# Editing a minibinder against an archaeal YkgJ family cysteine cluster protein

Target sequence: MKFECLKCGSCCRDKRTIVTLTHRDIIRLAEATGMNEKELVRNILVFYQCDESAERLLAFPSIETYRGKAVLGLRKREDGSCVFLNNNLCSIYPSRPMTCRTFPFTFSIQDGWLRYGVATRAKDLCLGLGKGREVDEKSLAEIGWKAAAEIKEYFRITSLWKRATQSGVPAIPELIIKLLLYSRSGEKLTVTR

Starting binder sequence: MLEKILKEISKELNIPLEELKKKLRKGNVDGEEFYAAYFVKKGYVYFVFIDENGEVEIIKLKE

Predicted starting complex, target first:
Amino acid sequence: MKFECLKCGSCCRDKRTIVTLTHRDIIRLAEATGMNEKELVRNILVFYQCDESAERLLAFPSIETYRGKAVLGLRKREDGSCVFLNNNLCSIYPSRPMTCRTFPFTFSIQDGWLRYGVATRAKDLCLGLGKGREVDEKSLAEIGWKAAAEIKEYFRITSLWKRATQSGVPAIPELIIKLLLYSRSGEKLTVTR
Amino acid sequence: MLEKILKEISKELNIPLEELKKKLRKGNVDGEEFYAAYFVKKGYVYFVFIDENGEVEIIKLKE
């Protein structure tokens, strides 16, 4: 299977795409932009409301908010394009969210094995499919395992956040993002038993 | 068992035991029971989680 990114901007302009984000993606975005938690929420992050049906279709962990379950994703401009799209190029190309780095490929883990494929929407969107060189399957597997690991970590954090909201934590965006970034700026304390 | 765990948390975080007990909530997520507490003290936000096996996780964040 051949692939080469032609930097055409088609995936960044697709109105139907939610670029889903894990905590690792938010860390990378914070580093690339220099934004703090408030600035991230104001300028580049959106909590897209979802129900259980949408959650299953996205196959991505939801997060509890004061408005219900949501999927954390990138903000879109009024025309539906990604806020980072500039002249057909992502202005944060080296720091793209994992979903963007792996596009047009998809990954799943079945019985301890990494499975990969091509996203159905990519066949009509991605002009780079079938172009360039044969995909290096070793490199594809490496990024796929990393993507899977980040989602697994993120699921654990969203589960902790769900528990926090049941204990009375206000589900405001800034506090959600502080918890998501705890591996960068917080510490985990151990209690001796 | 819970009382001993709370005494240890109270000592570790320097929070009065009775204050910790007041902030503690019991919950259930996907059939797993747990206790959790949230509070702000001296510029830090604390999340305390105690699972049904008594395992404790405390996350301290700068406010």
């Amino acid at each position: 299977m051949k692939f080469e990114c032609l930097k055409c901007g088609s995936c960044c302009r697709d109105k139907r795409t939610i670029v889903t984000l894990t905590h690792r993606d938010i860390i990378r975005l914070a580093e690339a932009t220099g934004m703090n938690e408030k600035e991230l929420v104001r300028n580049i992050l959106v909590f897209y409301q979802c129900d259980e049906s949408a959650e299953r279709l996205l196959a991505f962990p939801s997060i509890e908010t004061y408005r219900g379950k949501a999927v954390l994703g990138l903000r879109k401009r009024e025309d539906g394009s990604c806020v980072f799209l500039n002249n057909n190029l992502c202005s944060i190309y080296p720091s793209r969210p994992m979903t963007c780095r792996t596009f047009p490929f998809t990954f799943s883990i079945q019985d301890g094995w990494l499975r990969y494929g091509v996203a159905t929407r990519a066949k009509d969107l991605c002009l780079g499919l079938g172009k360039g060189r044969e995909v290096d399957e070793k490199s594809l597997a490496e990024i796929g395992w990393k993507a899977a690991a980040e989602i697994k970590e993120y699921f654990r954090i969203t589960s902790l956040w769900k528990r926090a909201t049941q204990s009375g934590v206000p589900a405001i965006p800034e506090l959600i993002i502080k918890l998501l970034l705890y591996s960068r700026s917080g510490e985990k304390l151990t209690v001796t038993r | 068992m819970l009382e001993k765990i709370l005494k240890e948390i109270s000592k570790e975080l320097n929070i009065p035991l009775e204050e910790l007990k007041k902030k503690l909530r019991k919950g259930n997520v996907d059939g797993e029971e747990f206790y959790a507490a949230y509070f702000v003290k001296k510029g830090y936000v604390y999340f305390v989680f105690i699972d049904e096996n008594g395992e404790v996780e405390i996350i301290k964040l700068k406010e």

The site on this YkgJ family protein comprises a helix bearing Arg156 through Ser167, a loop around Val169, a second helix bearing Leu175 through Tyr182, and a strand at Glu187 to Leu189. The 63-residue binder lays its sheet against the helices and pairs its fourth strand with the target's strand. All structures and binding effects here come from computation, not measurement.

Each variant is compared with the parent sequence, the best design up to that point. Edits always refer to the binder.

## The sheet and the first helix

Under the K4E/E8A/N28V/Y38H variant, interaction with the target is predicted to be strongly favoured. On the binder's second strand, Tyr38 lay against target Val169, Pro170 and Leu175, while the smaller His38 settles by Gly168 and Val169. Binder Val28 keeps the backbone hydrogen bond to target Gln166, and helix positions 4 and 8 make little contact before or after. Histidine may fit the loop better, but no edit can be credited alone. All four are carried forward.

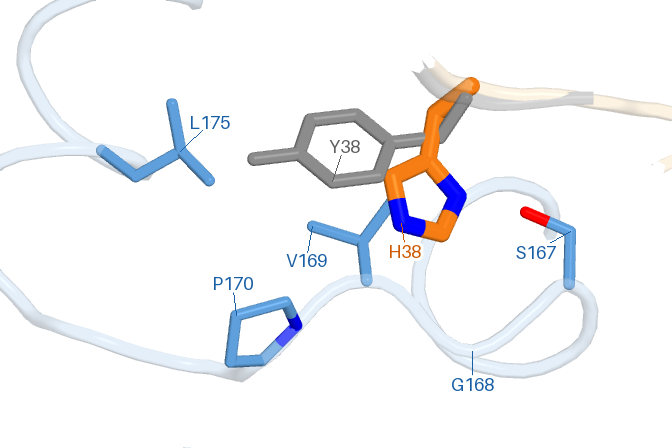
Y38H beside target Ser167 to Pro170 and Leu175, with the old side chain gray, the new one orange and target residues blue. These views use one predicted model apiece and draw its polar contacts as dashes; only those that persist from model to model count as bonds in the text.

Our calculations indicate that F47M favours complex formation. Phe47, on the binder's third strand, touched target Ala164, Val169, Leu175 and Leu179, whereas Met47 reaches only Val169. Binder Lys60 also loses its hold on the target strand. The contacts do not explain the gain, though a flexible chain may be easier to accommodate than a ring. Met47 joins the parent sequence.

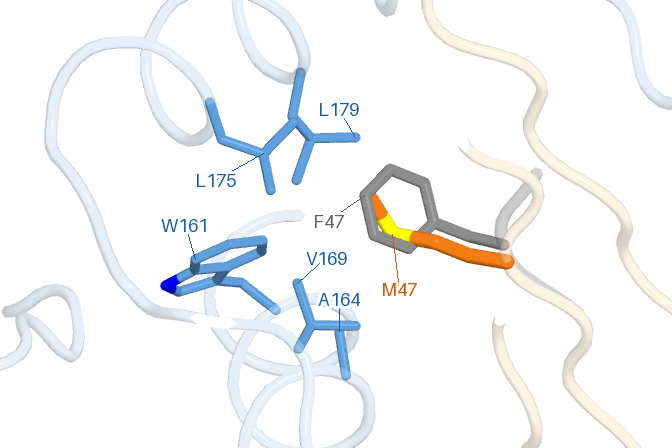
F47M with target Trp161, Ala164, Val169, Leu175 and Leu179.

Modelled engagement of the target by the A8F variant persists essentially unchanged. Binder Ala8 only grazes target Val191 to Arg193, and the phenylalanine ring finds no lasting partner. Ala8 stays.

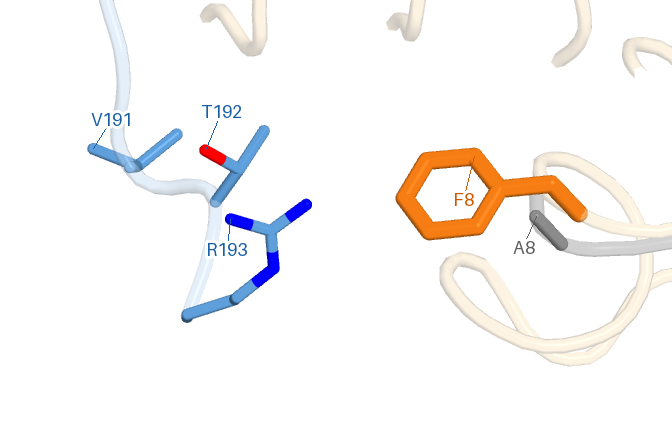
A8F near target Val191, Thr192 and Arg193.

## Strands facing the target helices

It would seem that L13F/G27S/E57Q/L61K leaves predicted affinity much lower. The variant cannot be placed reliably on the target, so only the old contacts guide us. Binder Leu13 and Gly27 were marginal, but Glu57 formed a salt bridge with target Arg156, and Leu61 rested against Lys178, Leu179 and Tyr182. Removing that acid and putting a lysine beside target Lys178 are both plausible costs.

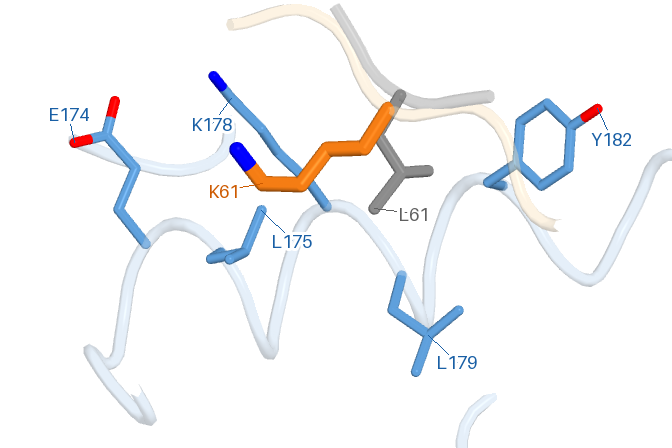
L61K, laid onto the earlier design's pose, with target Glu174, Leu175, Lys178, Leu179 and Tyr182.

With F49Y on the binder, computed affinity falls sharply relative to the parent sequence. Both rings lie against target Leu160, Arg163 and Ala164, and tyrosine adds a hydrogen bond to the Leu160 backbone. That bond may not repay the cost of stripping water from a hydroxyl in a largely nonpolar spot.

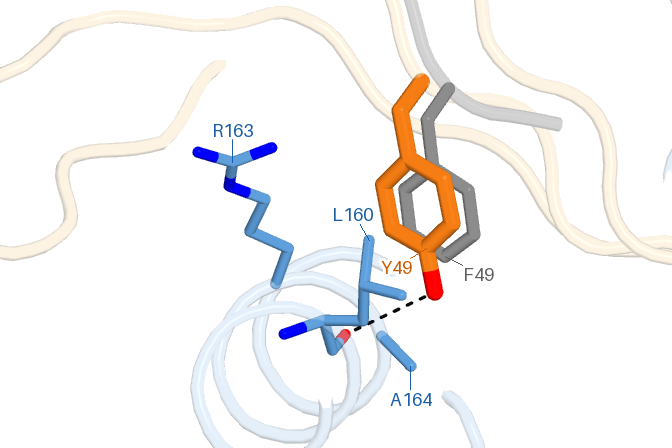
F49Y against target Leu160, Arg163 and Ala164.

For L61Y/E63K, the predicted result is a large loss in binding. Binder Tyr61 keeps target Lys178 and Tyr182 but gives up Leu179. Position 63, at the binder's tip, only brushes Lys178, yet now carries a like charge. Either poorer packing or repulsion could contribute.

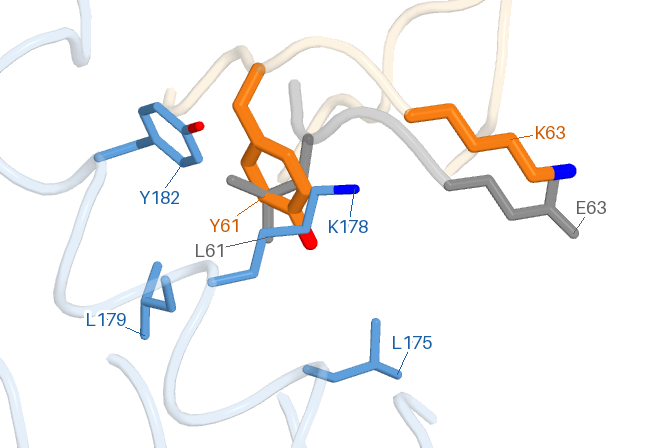
L61Y/E63K with target Leu175, Lys178, Leu179 and Tyr182.

Under V28I, interaction with the target is expected to be about the same. This first-strand residue bonds to target Gln166 through its backbone, which an extra side-chain carbon leaves intact. The parent sequence keeps Val28.

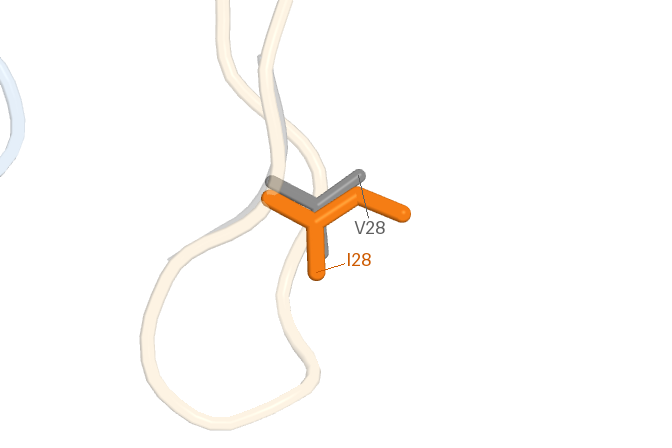
V28I, with no target residue close enough to be drawn.

Our calculations indicate that F34Q strongly disfavours complex formation. Phe34, on the binder's second strand, covered target Arg163 and Gln166. Glutamine hydrogen-bonds to Arg163 but lets go of Gln166, and binder Val29 loses target Lys162. A broad ring apparently suits these long side chains better than a polar partner does.

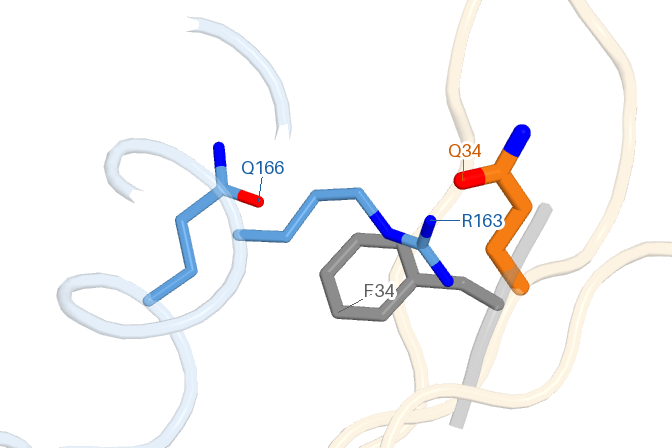
F34Q beside target Arg163 and Gln166.

Predicted engagement by the D30Y/L61M variant holds roughly level. In a binder loop, Asp30 hydrogen-bonded to target Ser159, while Tyr30 leans on Lys162 and bonds to a glutamate instead. Binder Met61 retains target Lys178 and Leu179 but not Tyr182. The edits may be individually neutral or may cancel, and neither is kept.

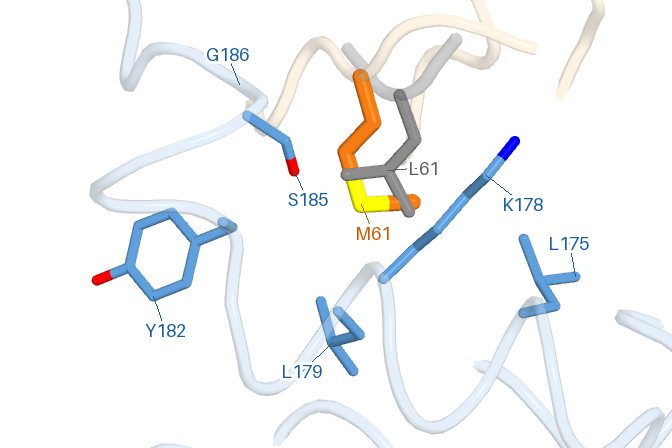
L61M with target Leu175, Lys178, Leu179, Tyr182, Ser185 and Gly186.

E12D/M47R/L61K/E63L appears to leave computed affinity far lower. No dependable bound arrangement emerges. Binder positions 12 and 63 had little contact, but Met47 met target Val169 and Leu61 met the second helix. Placing positive charges at both hydrophobic contacts is a likely cause, though untested in isolation.

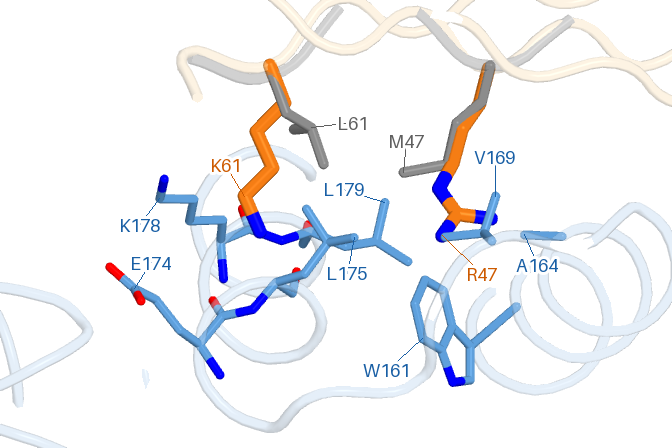
L61K/M47R, laid onto the earlier design's pose, with target Trp161, Ala164, Val169, Glu174, Leu175, Lys178 and Leu179.

With G27I/V28E/K60Q/K62E on the binder, predicted affinity drops steeply. Ile27 gains contact with target Arg163 and Gln166, but Glu28 loses the backbone bond to Gln166. Binder position 60 stays unengaged, and position 62 keeps its backbone bond to target Lys178. Binder Phe34 also parts from Gln166, and Ile59 from Leu179, suggesting that the sheet sits less snugly.

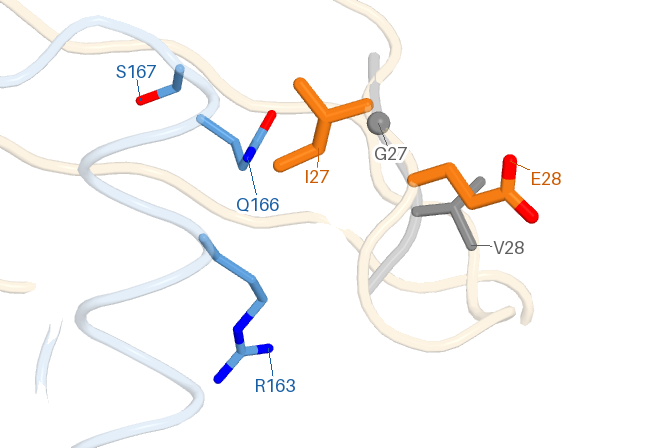
G27I/V28E near target Arg163, Gln166 and Ser167.

## The fourth strand and its surroundings

For E12H/L61F, the modelled result is a gain over the parent sequence. Glu12, on the binder helix, had no lasting partner, whereas His12 hydrogen-bonds to target Glu187 and touches Leu189. Binder Phe61 trades target Leu179 for Leu175 while keeping Lys178 and Tyr182, and binder Val56 now pairs backbones with target Leu189. Replacing an acid near Glu187 and enlarging a nonpolar contact could each help. Both edits are carried forward.

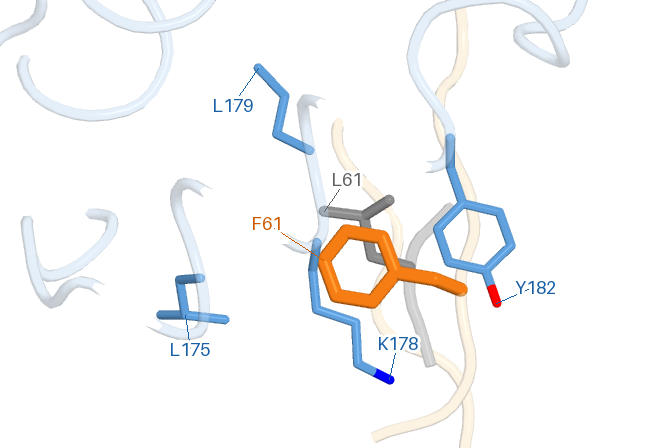
L61F with target Leu175, Lys178, Leu179 and Tyr182.

Under F61Y/K62Y, interaction with the target is predicted to be disfavoured. Binder Tyr61 loses target Leu175, while Tyr62 preserves the backbone bond to Lys178. Tyr61 again accompanies a loss, hinting that its hydroxyl fits poorly, although it is never tried alone.

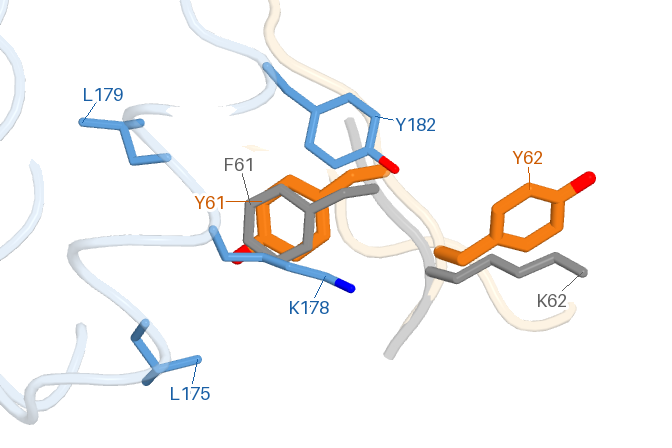
F61Y/K62Y with target Leu175, Lys178, Leu179 and Tyr182.

Our calculations indicate that K60A disfavours complex formation. Binder Lys60 only skims target Tyr182, but with alanine that touch disappears and neighbouring Ile59 also loses Tyr182. The effect may be indirect, since alanine is a poor strand former.

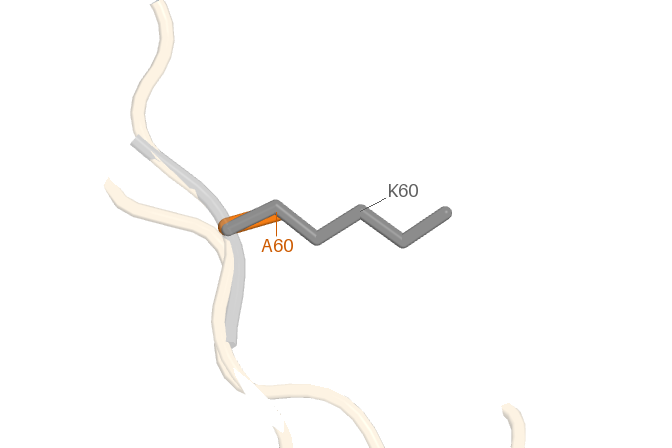
K60A, with no target residue near enough to be drawn.

Computed engagement by the A8W/H12G/V29N/F49I variant wanes markedly. The binder shifts on the target. Its Trp8 meets target Arg193 rather than Val191, Gly12 abandons Glu187 and Leu189, and Asn29 keeps Arg163 but loses Ser159 and Lys162. Binder Ile49 retains the partners of Phe49. Glycine may also loosen the binder helix, but the causes cannot be separated.

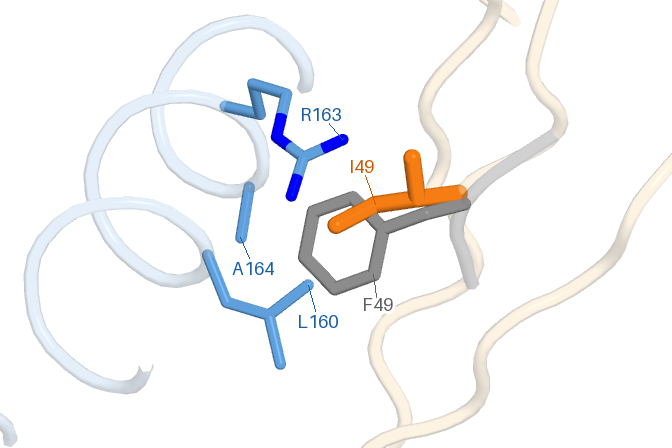
F49I, with the old binder laid onto the new pose, beside target Leu160, Arg163 and Ala164.

It would seem that E57W/I58R leaves expected affinity much lower. Binder Trp57 spreads over target Arg156, Leu160, Glu187 and Lys188 but forfeits the salt bridge to Arg156. Binder Arg58 keeps the backbone pairing with target Glu187 and adds a salt bridge to it, while binder His12 loses that same partner. The new contacts seem not to compensate for those they displace.

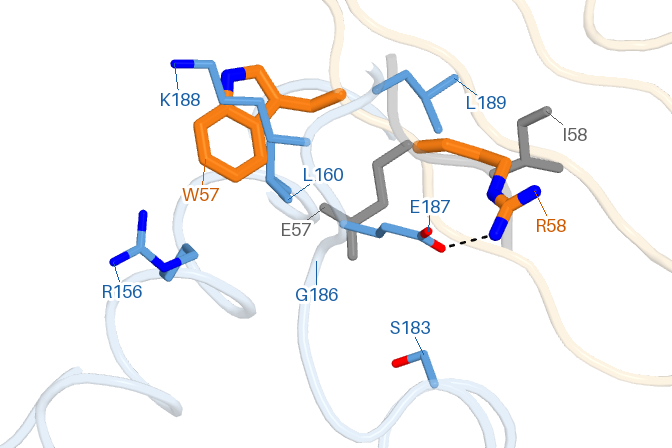
E57W/I58R with target Arg156, Leu160, Ser183 and Gly186 to Leu189.

## The complete interface

The best design carries K4E/E8A/E12H/N28V/Y38H/F47M/L61F. It is predicted to bind far better than the starting binder, with a confidently modelled interface.

Final binder sequence: MLEEILKAISKHLNIPLEELKKKLRKGVVDGEEFYAAHFVKKGYVYMVFIDENGEVEIIKFKE

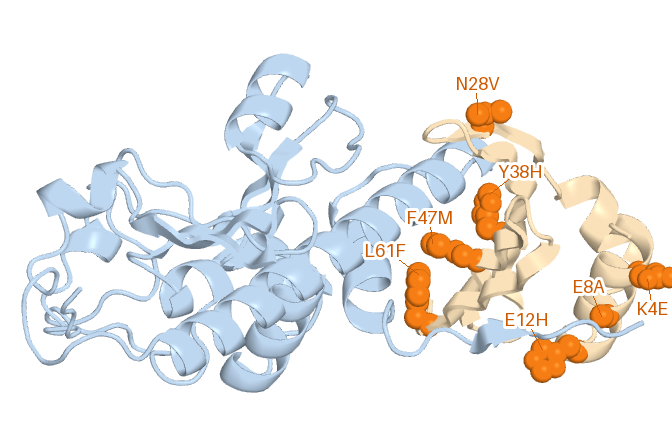
The final complex, with the target pale blue, the binder pale orange and side chains that differ from the start as orange spheres.

Against the target's first helix, the predictions favour nonpolar rings at binder positions 34 and 49, covering Leu160, Arg163, Ala164 and Gln166. Binder acids Asp30, Glu32 and Glu57 complement target Lys162, Arg163 and Arg156, and valine or isoleucine at 28 preserves the backbone bond to Gln166. At the target's Val169 loop, the favoured design offers Met47 and His38.

The target's second helix appears to want hydrophobic partners, here binder Ile59 and Phe61. Its strand is held by backbone pairing with binder Val56 and Ile58, alongside His12, and binder Lys60 is preferred to alanine. Support for His12, His38 and Phe61 comes only from combined edits.

The predictions argue against Gln34 and Tyr49, despite their added hydrogen bonds. Less directly, they discourage positive charge at 47 or 61, tyrosine at 61, and removal of the acid at 57.